Q: The target is a helix-turn-helix transcriptional regulator from Hyphobacterium, with this sequence: MTPDFLLTPKQAARYLNLAEISLAKWRVDGTGPEYFKLGRAVRYRVDSLDAWLEERLQRSTSETRPANR

The starting antibody Fv, numbered sequentially along each chain, is: VH: QVQLVQSGAEVKKPGSSVKVSCKASGGTSSRGKISWVRQAPGQGLEWMGGILPVVGAANYAQKFQGRVTITADESTSTAYMELSSLRSEDTAVYYCARFPRYEHTDGGITFKLKDIWGQGTTVTVSS VL: QSALTQPASVSASPGQSITISCTGTSSDIGSYGYVSWYQQHPGKAPKLLIFDVSKRPSGVSHRFSGSKSGNTASLTISGLQAEDEADYYCSSKTNNNTVVFGTGTKVTVL

A model of the two together, with the target as the first chain:
């Protein structure tokens, strides 16, 4: 169990090991991690970055999940 | 495989400070959060604070605010916890821990939360 | 921030089920789905059993399950075994972006 951290776009890019411009593009396209604004400042919660990564994770070929409805 | 190795036991006098190290080795999950947790003899677990080493951001429990400093040296994969103005009540085992959510494999990145704890560092504060 | 309240001890015979409560406030358990449970045998570091209220890490027995309702989280150990004799701690994120542990519960297998 760990607390959440608020990151600037530069810090978030470093956390994800991605270019900062990729995050900026995704904010425009609406396809990246959740973010919010404090005035003009963009901030990312680490928990939101982790959730975004989880949605993009590739499952092992040996793992099977039941269908959900 | 990631391991967390902590510095050795320490005996300290009241009013002094202690700095415990926690070195990560053998893994790829070094960018994640590190927590510091202590346990006094016969007592429960107590969260002290944590750090996100890749950016140097740290949070502290209110009880320790002003007495604890948590830092990280990314170049050596080592985190530090320094507790100042020691009292007899600070006698405890101090643990560092990580909770990585991802594992990199040949099949890609998988979600597999795994707790990793250091072996603990006993700090004894006595006159 | 006060520790989350757990019963000091719980005991049962092998094969029985037990439930350990963990009570906080609307400022922690009541507001967040970030409840964890830890098992600790004497002289050892804690081991994560449950995260995010009800999820099990890889390698943790399905005998361990978690839930919450309101300000109270619960850990259930079904099919109690001798090796389950240990101390158990809950934890939660708080609205101050910190972590708080519960007071701990000693489980005794009769």
């Amino acid at each position: 169990m760990t607390p959440d951290f608020l990151l600037t776009p530069k810090q978030a890019a470093r956390y994800l090991n991605l270019a900062e411009i990729s995050l900026a593009k995704w904010r425009v396209d609406g396809t990246g991690p959740e973010y919010f604004k404090l005035g003009r400042a963009v901030r990312y919660r680490v928990d939101s970055l982790d959730a975004w990564l989880e949605e993009r994770l590739q499952r092992s070929t040996s793992e099977t999940r039941p269908a959900n409805r | 495989q990631v391991q967390l190795v902590q510095s050795g036991a320490e005996v300290k006098k009241p009013g002094s400070s202690v700095k415990v190290s926690c070195k990560a080795s053998g893994g790829t999950s070094s960018r994640g959060k590190i927590s510091w947790v202590r346990q006094a003899p016969g007592q429960g677990l107590e969260w002290m604070g944590g750090i996100l080493p890749v950016v140097g951001a740290a949070n502290y429990a209110q009880k320790f605010q002003g007495r604890v400093t948590i830092t990280a040296d990314e170049s050596t994969s080592t985190a530090y916890m320094e507790l100042s103005s020691l009292r007899s009540e600070d006698t405890a085992v101090y643990y560092c821990a990580r909770f990585p959510r991802y594992e990199h494999t040949d099949g890609g990145i998988t979600f597999k939360l795994k707790d990793i704890w250091g072996q603990g560092t006993t700090v004894t504060v006595s006159s | 921030q006060s520790a989350l309240t757990q019963p000091a001890s719980v005991s049962a015979s092998p094969g029985q089920s037990i439930t350990i409560s963990c009570t906080g406030t609307s400022s922690d358990i009541g507001s967040y789905g970030y409840v964890s449970w830890y098992q600790q045998h004497p002289g050892k570091a804690p081991k994560l059993l449950i995260f995010d209220v009800s999820k099990r890490p890889s390698g943790v027995s399905h005998r361990f399950s978690g839930s919450k309702s309101g300000n109270t989280a619960s850990l259930t150990i079904s099919g109690l075994q001798a090796e389950d004799e240990a101390d158990y701690y809950c934890s939660s994120k708080t609205n101050n972006n910190t972590v708080v542990f519960g007071t701990g519960t000693k489980v005794t297998v009769l």

A: Every structure and binding effect discussed here is a computational prediction, not a measurement.

Q: What does heavy Y102F do?

A: Predicted affinity increases. In CDR-H3, Tyr102 hydrogen-bonds to the side chain and backbone of target Asp50 and rests against target Leu53, Glu54 and Leu57. Phenylalanine gives up those bonds but lies against all four residues. This leucine-rich helical face seems to suit a plain aromatic ring, perhaps because burying a hydroxyl costs more than its bonds repay. Elsewhere, heavy Val54 loses its hydrogen bond to target Arg14, and heavy Ile109 leaves target Leu57. This variant becomes the running best.

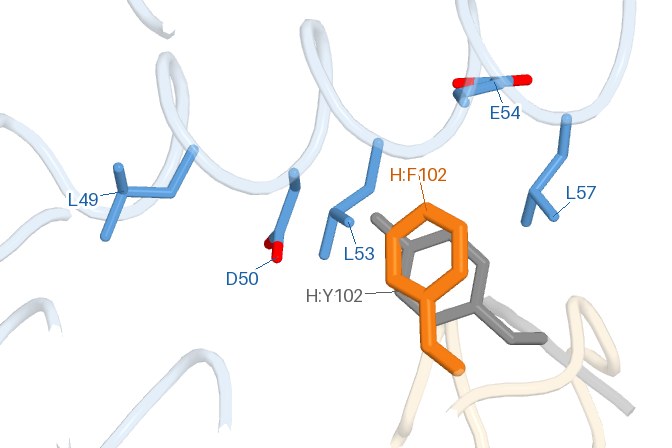
Heavy Y102F beside target Asp50, Leu53, Glu54 and Leu57, with the old side chain gray, the new one orange and target residues blue. Dashes in these pictures mark polar contacts in a single prediction; only those that persist from model to model count as bonds in the text.

Q: What about heavy V54I with heavy I109V?

A: Predicted affinity is essentially unchanged. In CDR-H2, Ile54 keeps valine's contacts with target Gln11 and Arg14 and adds Tyr15. In CDR-H3, Ile109 only grazes target Leu16 and Leu53, whereas valine settles against Leu53. However, heavy Leu52 loses target Leu7 and Tyr15, so the changes may cancel. Neither mutation is kept.

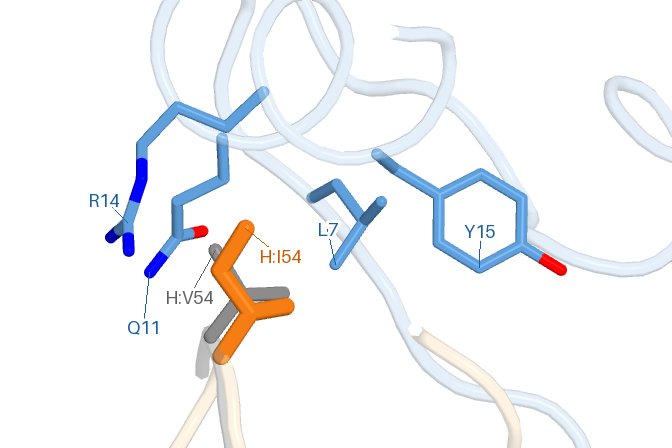
Heavy V54I with target Leu7, Gln11, Arg14 and Tyr15.

Q: How does heavy L52W fare?

A: It is a far poorer predicted binder. Leu52, in CDR-H2, nestles against a hydrophobic cluster of target Phe5, Leu7 and Tyr15. With tryptophan, no reliable binding arrangement emerges. The indole is hydrophobic too, but may be too bulky for the space. Leucine stays.

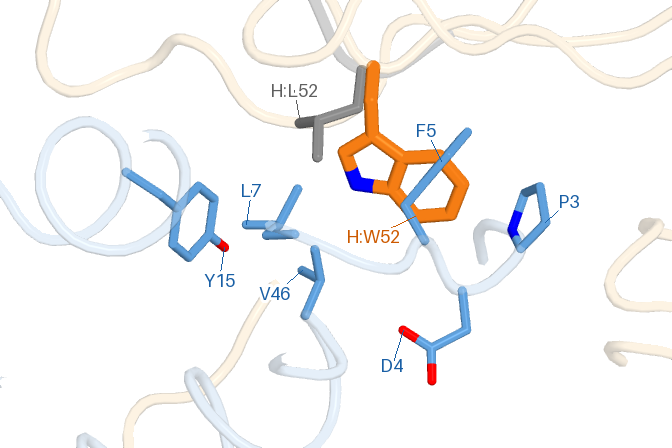
Heavy L52W overlaid on the earlier pose, near target Phe5, Leu7 and Tyr15.

Q: And light T98G?

A: This brings a predicted gain. Neither threonine nor glycine at this CDR-L3 position touches the target consistently, so direct contacts do not explain it. Glycine may let the loop adopt a more comfortable shape. Neighbouring light Asn97 lets go of target Pro3 and Asp4, while heavy Val54 regains its backbone hydrogen bond to target Arg14 and heavy Ala57 meets target Phe5. T98G joins Y102F in the running best.

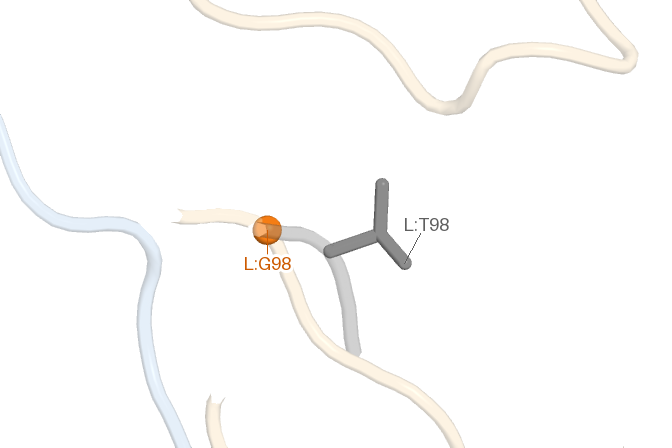
Light T98G, with no target residue close enough to draw.

Q: What happens with heavy V54P?

A: Predicted affinity falls. Proline preserves valine's backbone hydrogen bond to target Arg14 and its contact with Tyr15, but the binder shifts on the target. Although some new contacts form, heavy Phe102 comes away from target Leu53, Glu54 and Leu57. Proline's constrained backbone may reshape CDR-H2 at the expense of that aromatic contact. Valine is retained.

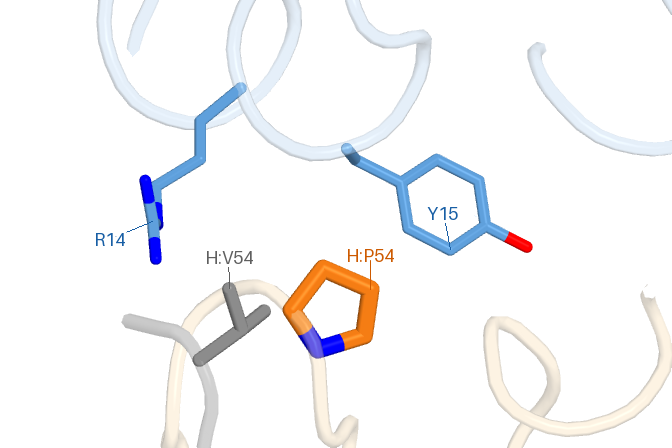
Heavy V54P next to target Arg14 and Tyr15.

Q: What is the effect of heavy G50F?

A: It is predicted to be damaging. Gly50, in CDR-H2, only brushes target Pro3 and Phe5. The new ring does lie against Phe5, but the binder moves, and heavy Lys33 loses target Thr2, Val46 and its hydrogen bond to the Pro3 backbone. The ring probably takes up room needed for a close approach, so glycine stays.

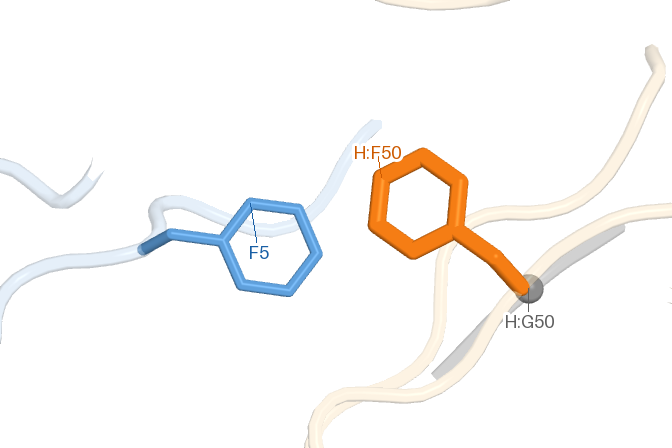
Heavy G50F and target Phe5, with the earlier binder overlaid on the new pose.

Q: How about heavy F99L?

A: The result is a large predicted loss. Phe99, at the start of CDR-H3, presses against target Met1 and Thr2, and the leucine variant has no dependable pose. A smaller, non-aromatic side chain may leave the target's N-terminus poorly supported, or fail to brace the loop. The mutation is dropped.

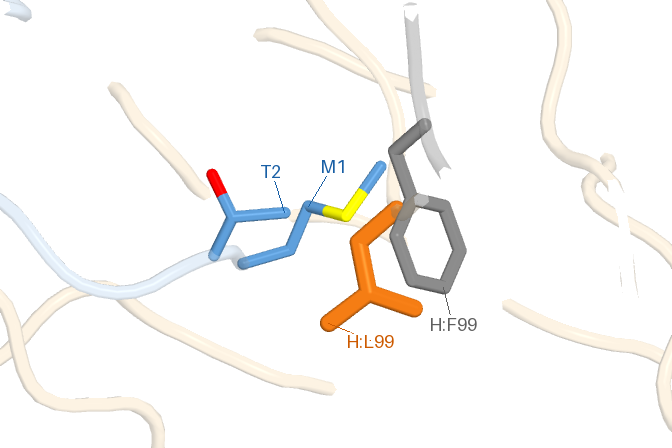
Heavy F99L overlaid on the earlier pose, beside target Met1 and Thr2.

Q: What comes of light S91K together with light V99T?

A: Predicted affinity decreases. In CDR-L3, Ser91 lightly touches target Met1, while Val99 contacts Met1, Thr2 and Pro3. Neither replacement holds a steady contact, the pose changes, and heavy Lys33 loses target Thr2, Pro3 and Val46. A long charged residue and an added hydroxyl could each disturb the nonpolar surroundings of Met1, but their effects cannot be separated. Neither is carried forward.

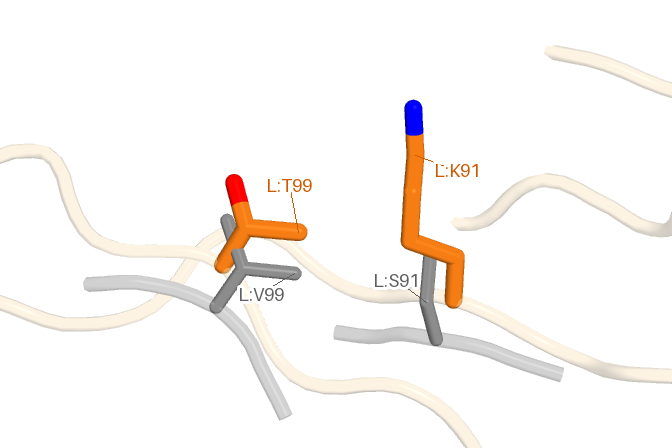
Light S91K and V99T, with the earlier binder overlaid on the new pose and no target residue close enough to draw.

Q: And heavy D115E with light K93R?

A: This variant is a better predicted binder. Heavy Asp115, in CDR-H3, has no lasting target contact, whereas the longer glutamate hydrogen-bonds to the backbone of target Met1. In CDR-L3, Lys93 forms salt bridges with target Asp4 and Asp47 but lies near the like-charged target Arg45. Arginine keeps both bridges, avoids that close approach and adds a hydrogen bond to the target Thr2 backbone. Heavy framework residues Val37 and Trp117 now meet Met1 too. The N-terminus appears better anchored, though neither mutation can be credited alone. Both enter the running best.

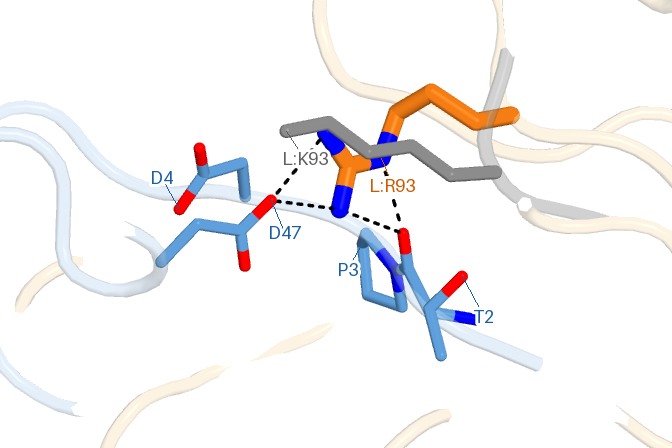
Light K93R among target Thr2, Pro3, Asp4 and Asp47.

Q: What does heavy L52R give?

A: Predicted affinity falls sharply, and no convincing complex forms. Arginine would put a long, charged side chain where leucine contacts target Phe5, Leu7 and Tyr15. Like tryptophan, it is probably a poor fit, with the added cost of burying a charge. Leucine remains.

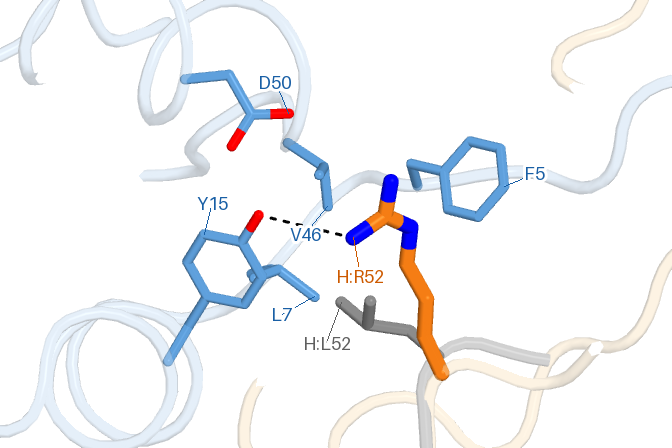
Heavy L52R with target Phe5, Leu7, Tyr15, Val46 and Asp50.

Q: What about heavy R101M plus light S36E?

A: The pair is predicted to be tolerated, with no clear gain. In CDR-H3, Arg101 makes only glancing contact with target Asp50, and methionine lies against target Tyr15 instead. In CDR-L1, Ser36 skims target Met1, while glutamate sits against it and hydrogen-bonds to target Thr2. Heavy Lys33 loses target Val46. Added contacts do not guarantee a predicted benefit, and the running best stands.

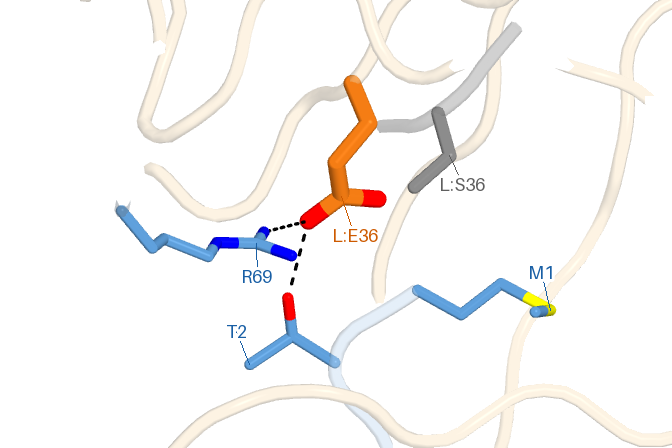
Light S36E near target Met1, Thr2 and Arg69.

Q: How does heavy A57P turn out?

A: It is predicted to be severely damaging. Ala57, in CDR-H2, rests on target Phe5, and with proline the binder finds no trustworthy pose. Proline removes a backbone NH and restricts torsion angles, which may distort the loop that also carries heavy Leu52. Alanine is kept.

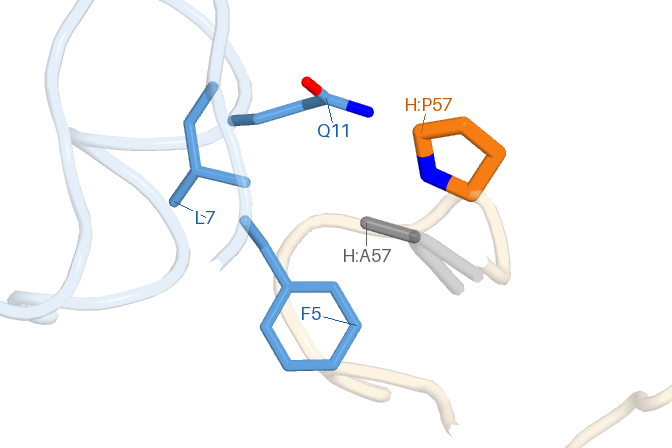
Heavy A57P overlaid on the earlier pose, near target Phe5, Leu7 and Gln11.

Q: What follows from heavy S35N with light V99I?

A: Predicted affinity decreases steeply. Heavy Ser35, in CDR-H1, touches target Met1, and light Val99 touches Met1 and Pro3. Neither larger replacement maintains contact. The binder is displaced, heavy Lys33 loses its salt bridge to target Asp47, and light Asp52 ends up near the like-charged target Glu54. The space around Met1 may be too tight for extra bulk, though either mutation could be responsible. Both are discarded.

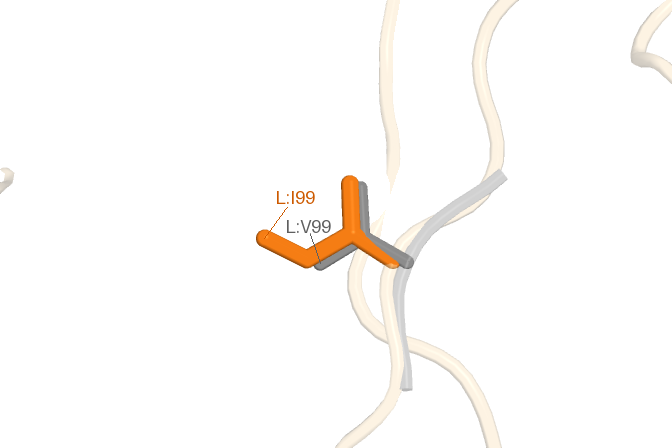
Light V99I, with the earlier binder overlaid on the new pose and no target residue close enough to draw.

Q: And heavy R31M with heavy G50D?

A: Together they make a much poorer predicted binder, whose placement is uncertain. Beforehand, Arg31 in CDR-H1 just reaches target Arg14 and Tyr15, and heavy Gly50 just reaches target Phe5. Such light contacts explain little. Aspartate may bury a charge beside Phe5, and the G50F result also suggests little spare room, but R31M could contribute. Neither is adopted.

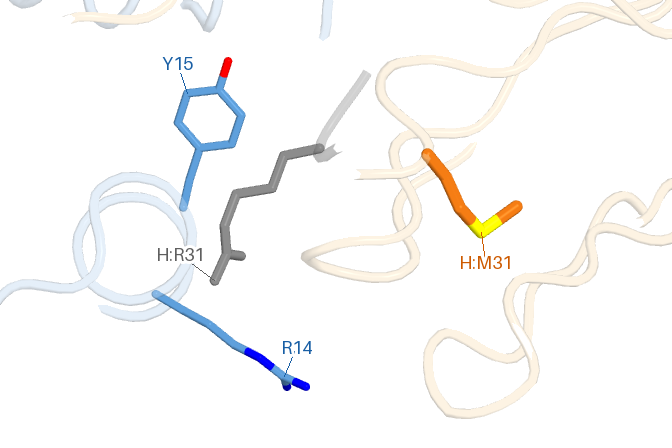
Heavy R31M overlaid on the earlier pose, beside target Arg14 and Tyr15.

Q: What does light R93F do?

A: It causes a major predicted loss and leaves no credible pose. Arg93 pairs with target Asp4 and Asp47 and hydrogen-bonds to the target Thr2 backbone. A phenyl side chain can do none of this. Since lysine also forms both salt bridges, positive charge is probably what this acidic spot needs. Arginine stays.

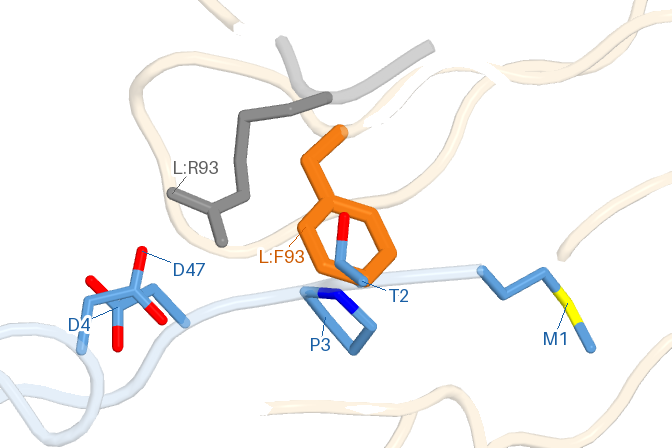
Light R93F overlaid on the earlier pose, near target Thr2, Asp4 and Asp47.

Q: How about heavy L52T?

A: Predicted affinity falls a long way, and the binding mode is unresolved. Threonine is shorter and more polar than leucine, so it probably cannot fill the space against target Phe5, Leu7 and Tyr15. Taken with tryptophan and arginine, this suggests the site selects for both size and nonpolar character. Leucine is retained.

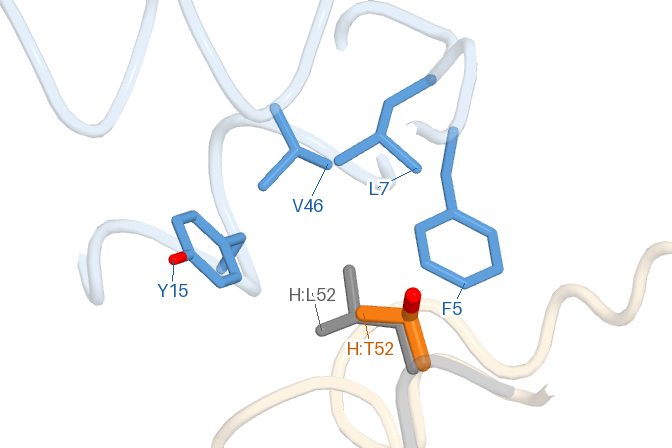
Heavy L52T overlaid on the earlier pose, with target Phe5, Leu7, Tyr15 and Val46.

Q: What happens with heavy H104F and light K55R?

A: The combination is predicted to be advantageous. Neither heavy His104 in CDR-H3 nor light Lys55 in CDR-L2 engages the target consistently. Phe104 now lies against target Leu16 and Leu53, extending the hydrophobic contact made by heavy Phe102, and light Arg55 forms a salt bridge with target Glu54. Heavy Arg31 also gains a hydrogen bond to the target Arg14 backbone, while light Tyr34 trades its hydrogen bond with target Asp47 for simple contact. Either mutation may account for the gain, and both join the running best.

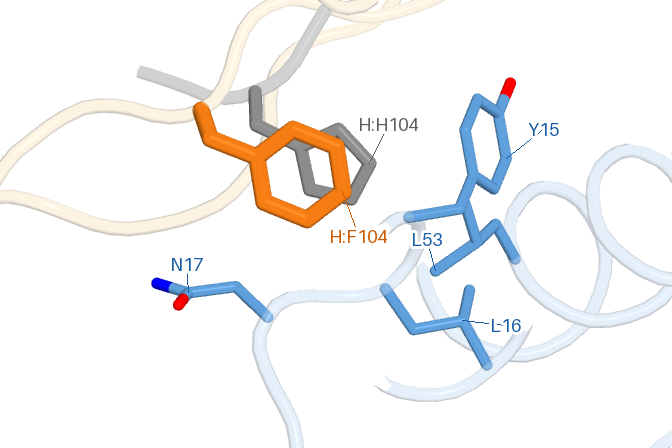
Heavy H104F beside target Tyr15, Leu16, Asn17 and Leu53.

Q: Which design is best overall?

A: That last variant, which carries heavy Y102F, H104F and D115E with light K55R, K93R and T98G. It is a far better predicted binder than the starting design, although confidence in its modelled interface is only moderate. Its sequence is: VH: QVQLVQSGAEVKKPGSSVKVSCKASGGTSSRGKISWVRQAPGQGLEWMGGILPVVGAANYAQKFQGRVTITADESTSTAYMELSSLRSEDTAVYYCARFPRFEFTDGGITFKLKEIWGQGTTVTVSS VL: QSALTQPASVSASPGQSITISCTGTSSDIGSYGYVSWYQQHPGKAPKLLIFDVSRRPSGVSHRFSGSKSGNTASLTISGLQAEDEADYYCSSRTNNNGVVFGTGTKVTVL

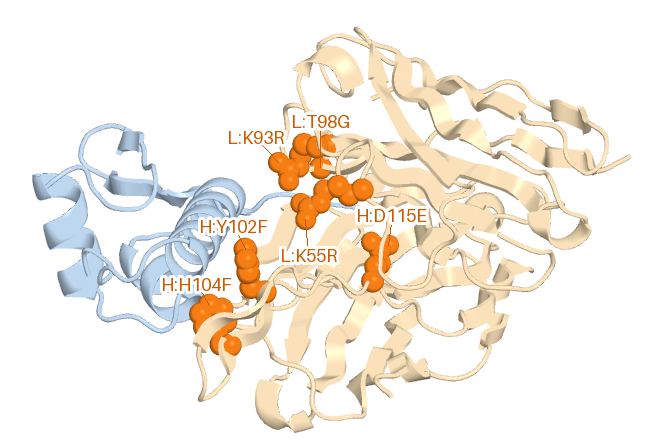
The whole final complex, with the target pale blue, the binder pale orange and the side chains that differ from the start as orange spheres.

Q: What does this target want from a binder?

A: The predictions favor a snug pocket for the target's N-terminus, Met1 to Pro3, lined by aromatic heavy Phe99 and compact heavy Ser35 and light Val99, with heavy Glu115 bonding to the Met1 backbone. The target's acidic residues suit positive partners: light Arg93 for Asp4 and Asp47, heavy Lys33 for Asp47, and possibly light Arg55 for Glu54.

They also favor covering two hydrophobic patches. Target Phe5, Leu7 and Tyr15 take a medium-sized aliphatic residue, heavy Leu52, flanked by small heavy Gly50 and Ala57. Target Leu16, Leu53 and Leu57 suit nonpolar rings, most clearly heavy Phe102 and probably heavy Phe104. Glycine is preferred to threonine at light 98, apparently for indirect reasons.

The predictions argue against bulky, charged or short polar replacements for heavy Leu52, added bulk at heavy 50, proline at heavy 54 or 57, and loss of the ring at heavy 99 or the charge at light 93. More tentatively, they disfavor crowding the pocket around target Met1.